Designing a minibinder for the zonadhesin VWFD domain

The target is the VWFD domain of pig (Sus scrofa) zonadhesin.

Target sequence: NLCSVFGDPHYRTFDGLSYRFQGRMTYTLVKTLDVLPDGVEPLVVEGRNKVYPSLTPVFLQEIIVMVYGYTVQLQAELELVVNGQKVSIPYKPNEYLQVTLRGRRLYLVTDFELVVSFNGRNNAVIAMPSTYLGLVRGLCGNYDKNKRNDFMLPNGSFTQNLLVFGNSWEVKAKEGHP

Starting binder sequence: MSFDDFNSEDFKELQKLMDELERLYPEFVDIRRNSKSPEEYQKLMNKFDKLMEEWDKKADKVH

A model of the two together, with the target as the first chain:
């Protein structure tokens, strides 16, 4: 079950819904619920978009993965930053998290089979294992095998308005979150 | 831009490629996790990498 971000940008959710949302900020792509079954690792995946004044004004600039207490930034030009420090690739600090470069893409892989990849310019793919069915929210949808209800807001309600959905998942810089 | 419409032939091709990658993902995960032969691992990795490369090329056209 894959979510993809590509183009200017287009999104395809875990449930197969495709839409175009030219948000200019950082957005939550995947975020686990606050309460999870035992053994399910919490995670957040964010996409930071950048405005370009050319033909296509917005592209994905970096993917930020927060998992296992690490903050991993898969950046433009295939640069890798972990916990605020530029690191060499491959990066394998332990047996449950690694980042490799393969076929001109960065791949983050965890021991529970999360795979996040970025080509360093405009294209990301997030592979989410079935253990997370119904346990995530964000621009990648709610992962419930029903694409018709993927426009779920952070408060759990639904909208049919793309801009309301997309804007609701904006991550405020600096605020982080209280 | 009308070329960004979901009805474009390029967009439909992207959907088919993503469906194929999604079908392969469980096999990719399985082989990475177990001790299957290095040859089987390399064949699956080559197949996955080829599809990802095709997807990247097609996705660049959807601007």

Every structure and binding outcome here comes from computation rather than measurement.

1. What happens when the starting binder takes L14Y and L21N in helix 1, plus M45Y in helix 2? It is predicted to bind worse. Neither version settles into a reliable position on the target, so contacts cannot explain why. The starting binder remains the parent sequence, on which the next edit is made.

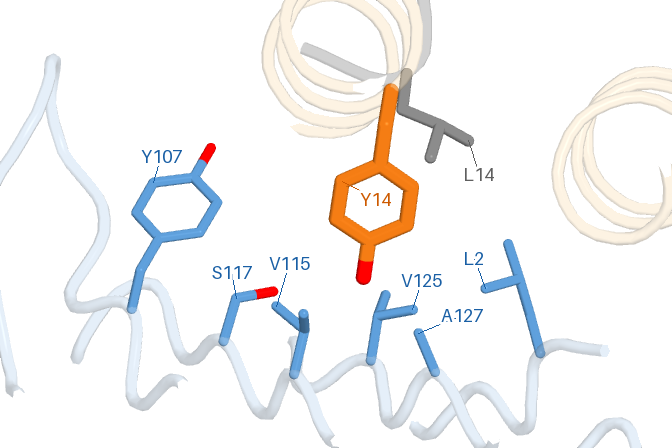
L14Y near target L2, Y107 and V125, with the old binder overlaid on the new pose, the old side chain gray, the new one orange and target residues blue. The close-ups each come from a single predicted structure, whose polar contacts are dashed; the discussion ignores those that don't recur across predictions.

2. Does E22T, in helix 1, help? Yes, the design is predicted to bind better and becomes the parent sequence. The binder now has a credible placement, with its T22 resting against target N1. The short, neutral threonine may fit there better than glutamate, though there are no dependable earlier contacts to compare.

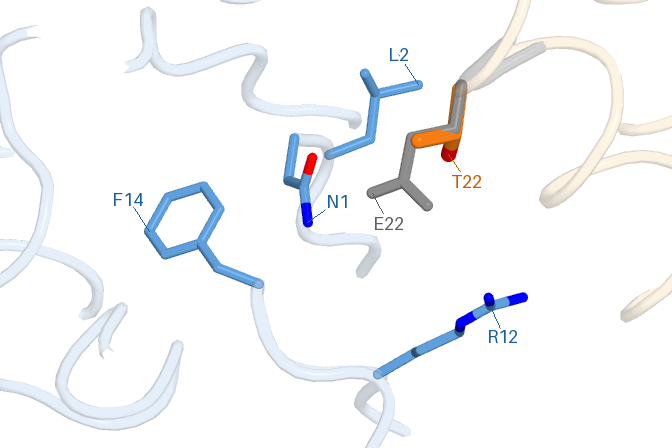
E22T beside target N1, L2 and R12.

3. How do L14F in helix 1 and D56Q in helix 2 fare together? The pair is computed to be unfavorable and is dropped. The binder shifts, and position 14 loses contact with target F6. Glutamine at 56 hydrogen-bonds to target R105 and N119 but lacks the charge for aspartate's salt bridges to R105 and R121. Either edit could be responsible.

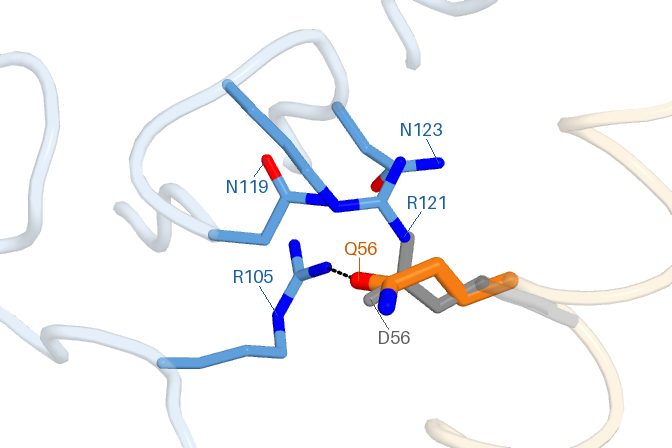
D56Q among target R105, N119, R121 and N123.

4. What comes of combining L14S in helix 1 with W55F and A59T in helix 2? The design is predicted to bind far more tightly, and all three edits enter the parent sequence. Binder S14 only grazes target F6, which leucine packed against. Binder F55 covers target S4, F6, N123 and V125, as tryptophan did. Threonine at 59 keeps alanine's contact with target F6 and adds a hydrogen bond to N123. That bond and a smaller ring may suit these strands, but no edit can be credited alone.

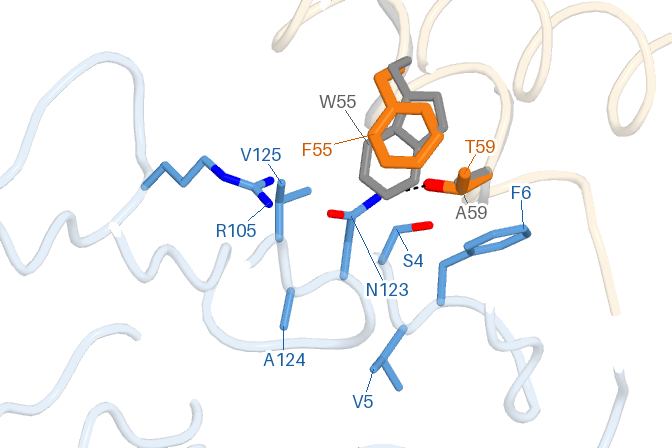
W55F and A59T against target S4, F6, N123 and V125.

5. Do M18L and T22N in helix 1 make a difference? Predicted binding is about the same, so the parent sequence stands. Leucine keeps methionine's contacts with target L2, S4 and R12 but misses V125. Position 22 moves from target N1 to a hydrogen bond with the L2 backbone, while binder Q15 loses its backbone bond to target R12. Gains and losses may cancel.

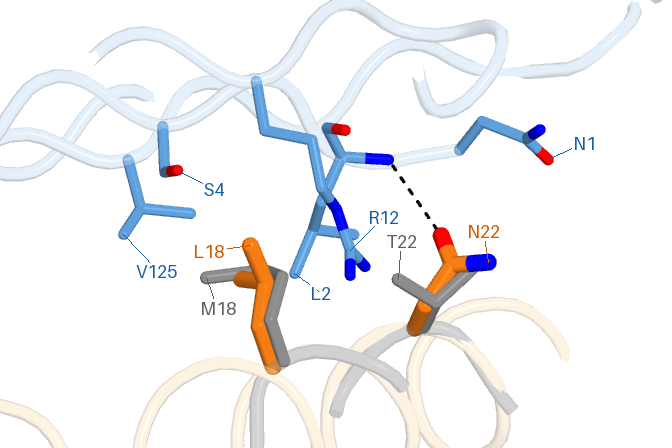
M18L and T22N near target N1, L2, S4 and R12.

6. What about P26N in helix 1 with H63N at the binder's C-terminus? This combination is computed to be favorable and joins the parent sequence. Proline had no lasting contact, whereas N26 hydrogen-bonds to target N1, and binder Q15 gains a bond to target S18. Position 63 goes from brushing target D8, H10 and R20 to brushing only D8. The new bonds, or relieving a helix of proline, may explain the gain, though neither edit is tested alone.

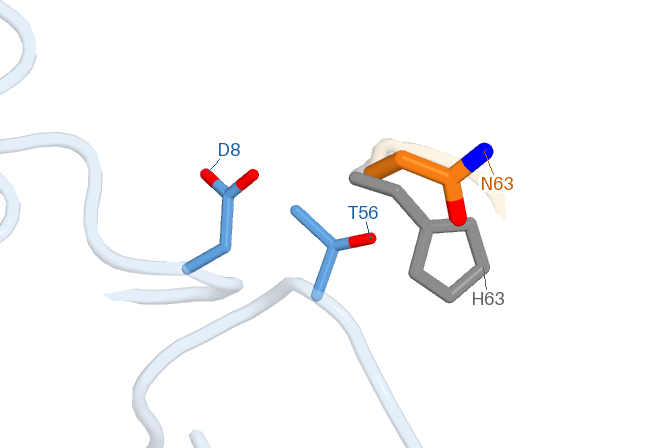
H63N with target D8 and T56.

7. Does P38K, in helix 2, change anything? Computed binding hardly moves, and the edit is left out. Neither proline nor lysine makes sustained contact with the target from here.

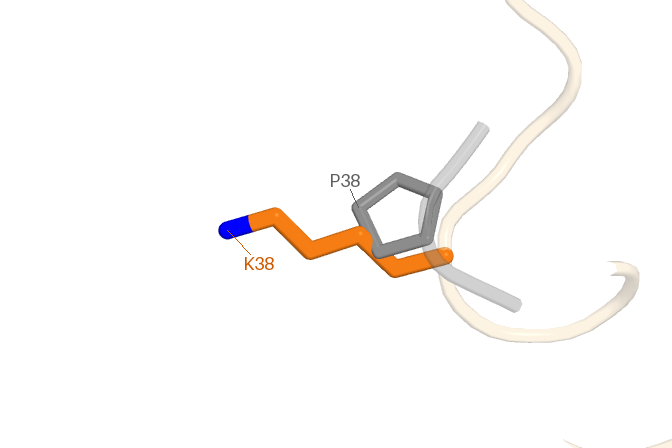
P38K, with no target residue close enough to draw.

8. How does the binder respond to K36T in the connecting loop and M45F in helix 2? It is predicted to bind about as well, and neither edit is kept. Position 36 stays off the interface. Methionine 45 only skimmed target R102, while phenylalanine lies against R102 and Y107. Neighboring contacts also form, but binder D49 loses its salt bridge to target R102, perhaps offsetting them.

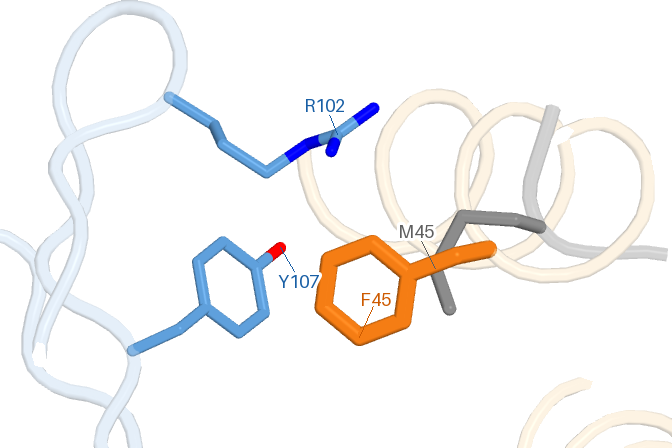
M45F beside target R102 and Y107.

9. What do M18Q and Y25A, both in helix 1, do? The design is predicted to bind far more weakly and is discarded. Binder Y25 lay against target L2, A127, M128 and P129 and hydrogen-bonded to the E113 backbone, whereas alanine scarcely reaches L2. Glutamine at 18 replaces packing against target L2 and S4 with hydrogen bonds. Stripping the ring from a nonpolar patch is the likelier cause, although M18Q may contribute.

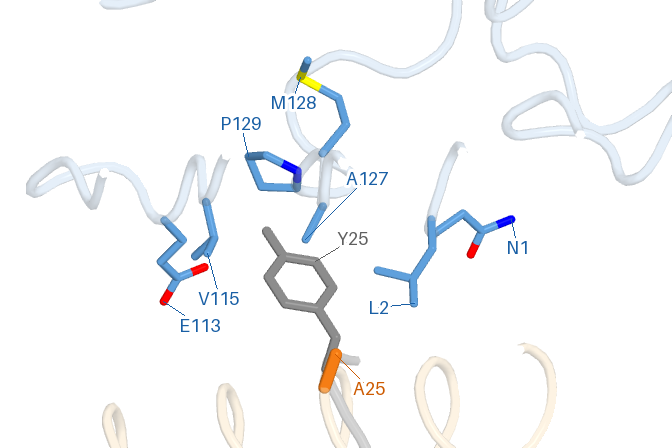
Y25A near target L2, E113, A127, M128 and P129.

10. Does E53A in helix 2 matter? The prediction is essentially unchanged, and the parent sequence keeps glutamate. That side chain only brushed target G103, so alanine, with no lasting contact, probably gives up little.

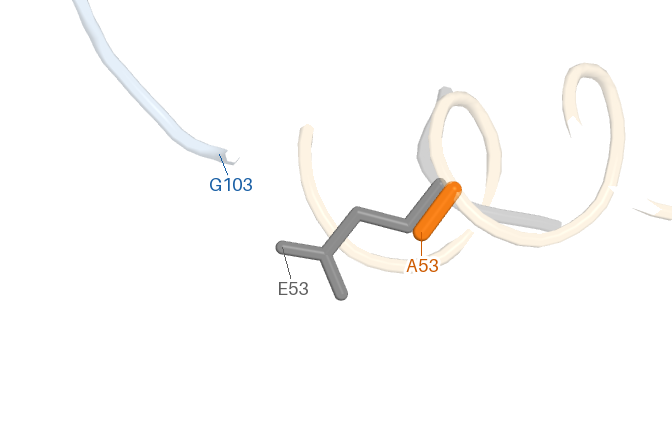
E53A near target G103.

11. What follows from D5S in the binder's N-terminal loop? The edit is computed to be neutral and is not adopted. Aspartate made a hydrogen bond to target H10 and a salt bridge to R20. Serine hydrogen-bonds to both, suggesting that a small polar group suffices here.

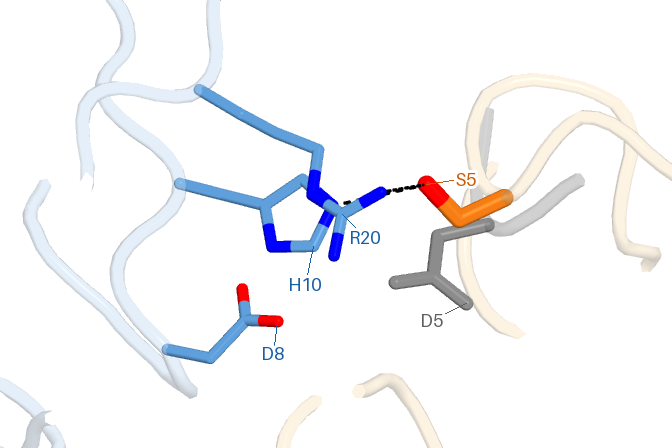
D5S with target D8, H10 and R20.

12. How do F11W and R32K in helix 1 compare with the parent sequence? Predicted binding is similar, and both are set aside. The larger ring at 11 stays on target F6 while exchanging H10 for S18. Lysine, also positively charged, reproduces arginine's salt bridge to target E113 and hydrogen bond to the D111 backbone.

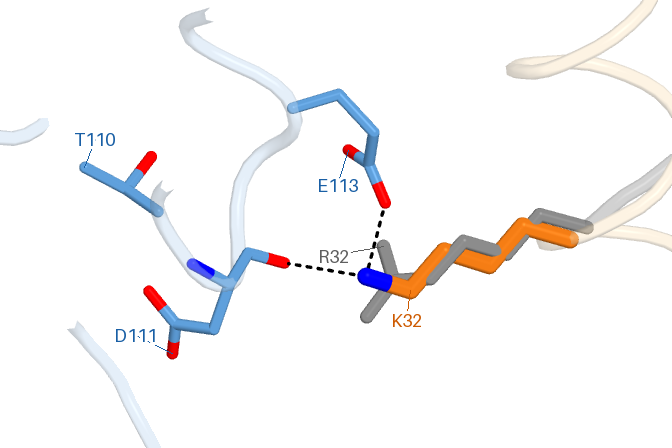
R32K beside target T110, D111 and E113.

13. Is anything gained from D49E and M52L in helix 2? No, the design is predicted to bind much as before, and the parent sequence holds. Glutamate preserves the salt bridge to target R102, and leucine preserves packing against R105 and V125. Both also reach target Y107, without evident net benefit.

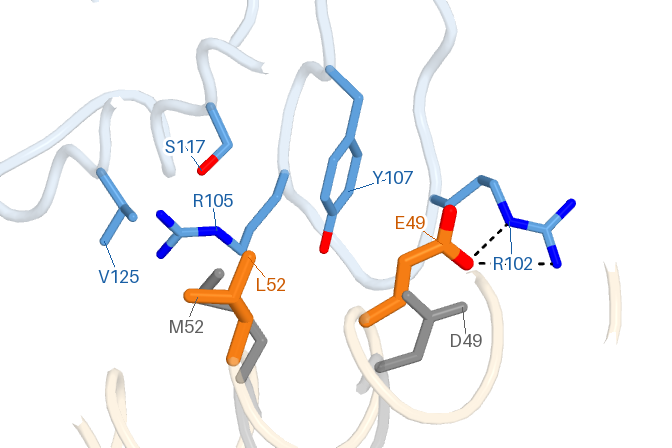
D49E and M52L among target R102, R105, Y107 and V125.

14. What does M18I do on its own in helix 1? Computed binding stays about level, so methionine is retained. The branched isoleucine leans on target R12 instead of L2 and S4. Together with the leucine variant, this suggests some freedom in hydrophobic shape here.

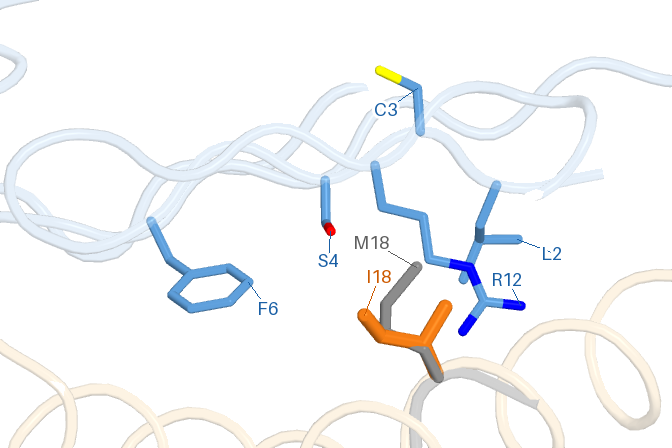
M18I near target L2, S4 and R12.

15. What is the effect of F6M in the binder's N-terminal loop? It is predicted to make little difference and is not carried forward. The ring touched target H10, S18, Y19 and R20, while methionine keeps only S18. Those contacts may be worth little, or new packing between binder V62 and target H10 may compensate.

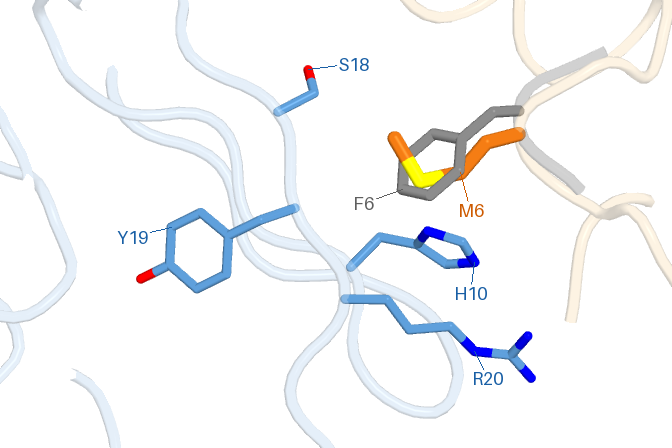
Binder F6M with target H10, S18, Y19 and R20.

16. What if F3S and V62I, in the terminal loops, accompany K16R in helix 1? The set is computed to be roughly neutral, leaving the parent sequence in place. Positions 3 and 16 have no persistent target contact before or after. Isoleucine at 62, nonpolar like valine, maintains the packing against target F6.

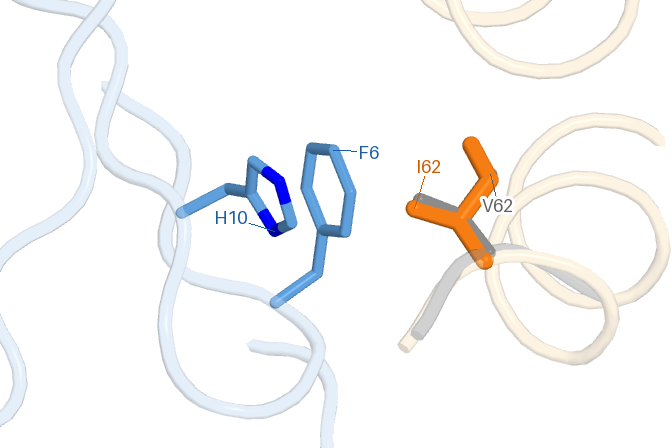
V62I beside target F6 and H10.

17. How does V62D fare in the C-terminal loop? The design is predicted to bind more weakly, so valine stays. Aspartate loses the contact with target F6, probably because a charged group is a poor partner for that nonpolar ring. Binder F6 and F11 also lose some packing, and a regained salt bridge from binder D56 to target R121 does not make up the difference.

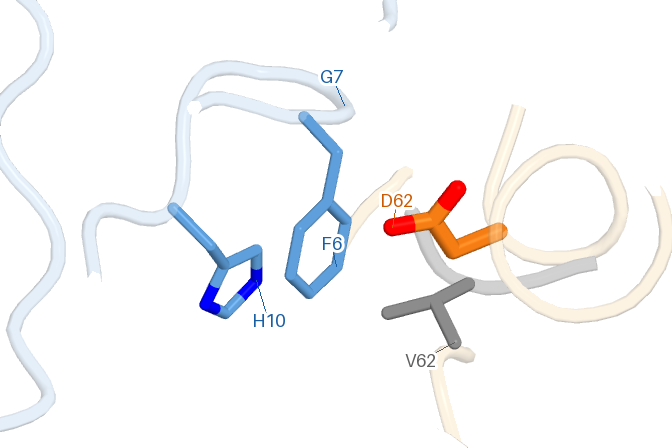
V62D near target F6, G7 and H10.

18. What results from Y25L in helix 1 with D56N in helix 2? The design is predicted to bind far worse, and both edits are rejected. The binder shifts, with position 25 leaving the tyrosine's patch for target Y107 and V125. Position 56 loses its salt bridge to target R105 and hydrogen bonds to N119 and N123, meeting G103 and R104 instead. Both losses plausibly matter, but their shares cannot be separated.

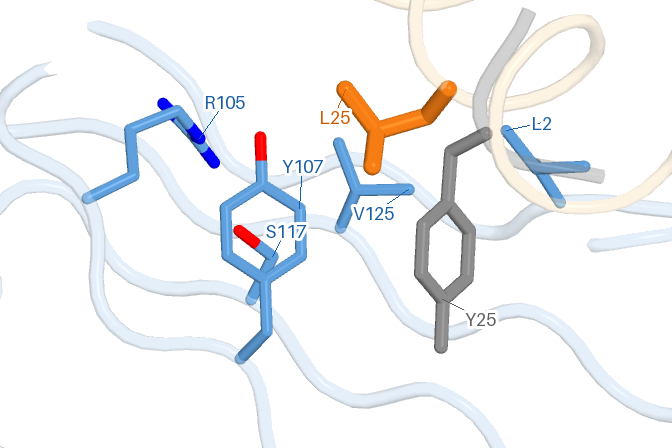
Y25L near target L2, Y107 and V125, with the old binder overlaid on the new pose.

The best design overall comes from trial 6 and carries L14S, E22T, P26N, W55F, A59T and H63N. It is predicted to bind far better than the start, with a confidently modelled interface.

Final binder sequence: MSFDDFNSEDFKESQKLMDELTRLYNEFVDIRRNSKSPEEYQKLMNKFDKLMEEFDKKTDKVN

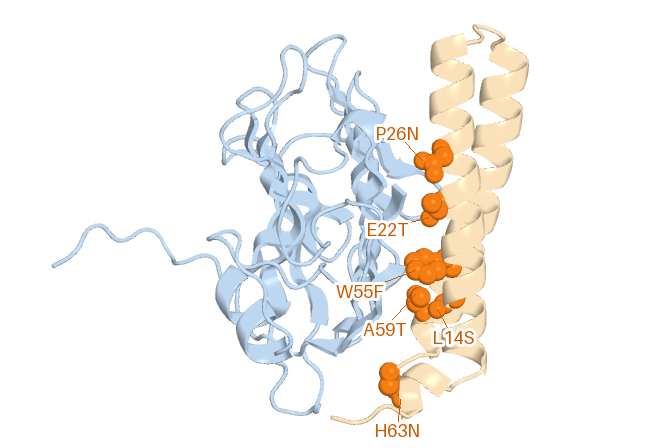
The whole final complex, with the target pale blue, the binder pale orange and side chains that differ from the start as orange spheres.

The predictions favor a binder that covers this target's strands with nonpolar side chains and adds polar partners around them. Binder F11, F55, T59 and V62 gather on target F6, with T59 also bonding to target N123. Methionine or a similar hydrophobic residue suits positions 18 and 52, tyrosine at 25 covers target L2 and A127 to P129, and small polar residues at 22 and 26 meet target N1. Acidic binder residues at 19, 49, 56 and 60 pair with target R12, R102, R105 and R121, respectively, while basic ones at 32 and 33 pair with target E113.

The predictions argue against aspartate at 62 and, on the evidence of combined edits only, against removing the ring at 25 or the charge at 56. Extra packing against target Y107 and edits away from the interface bring no clear computed gain.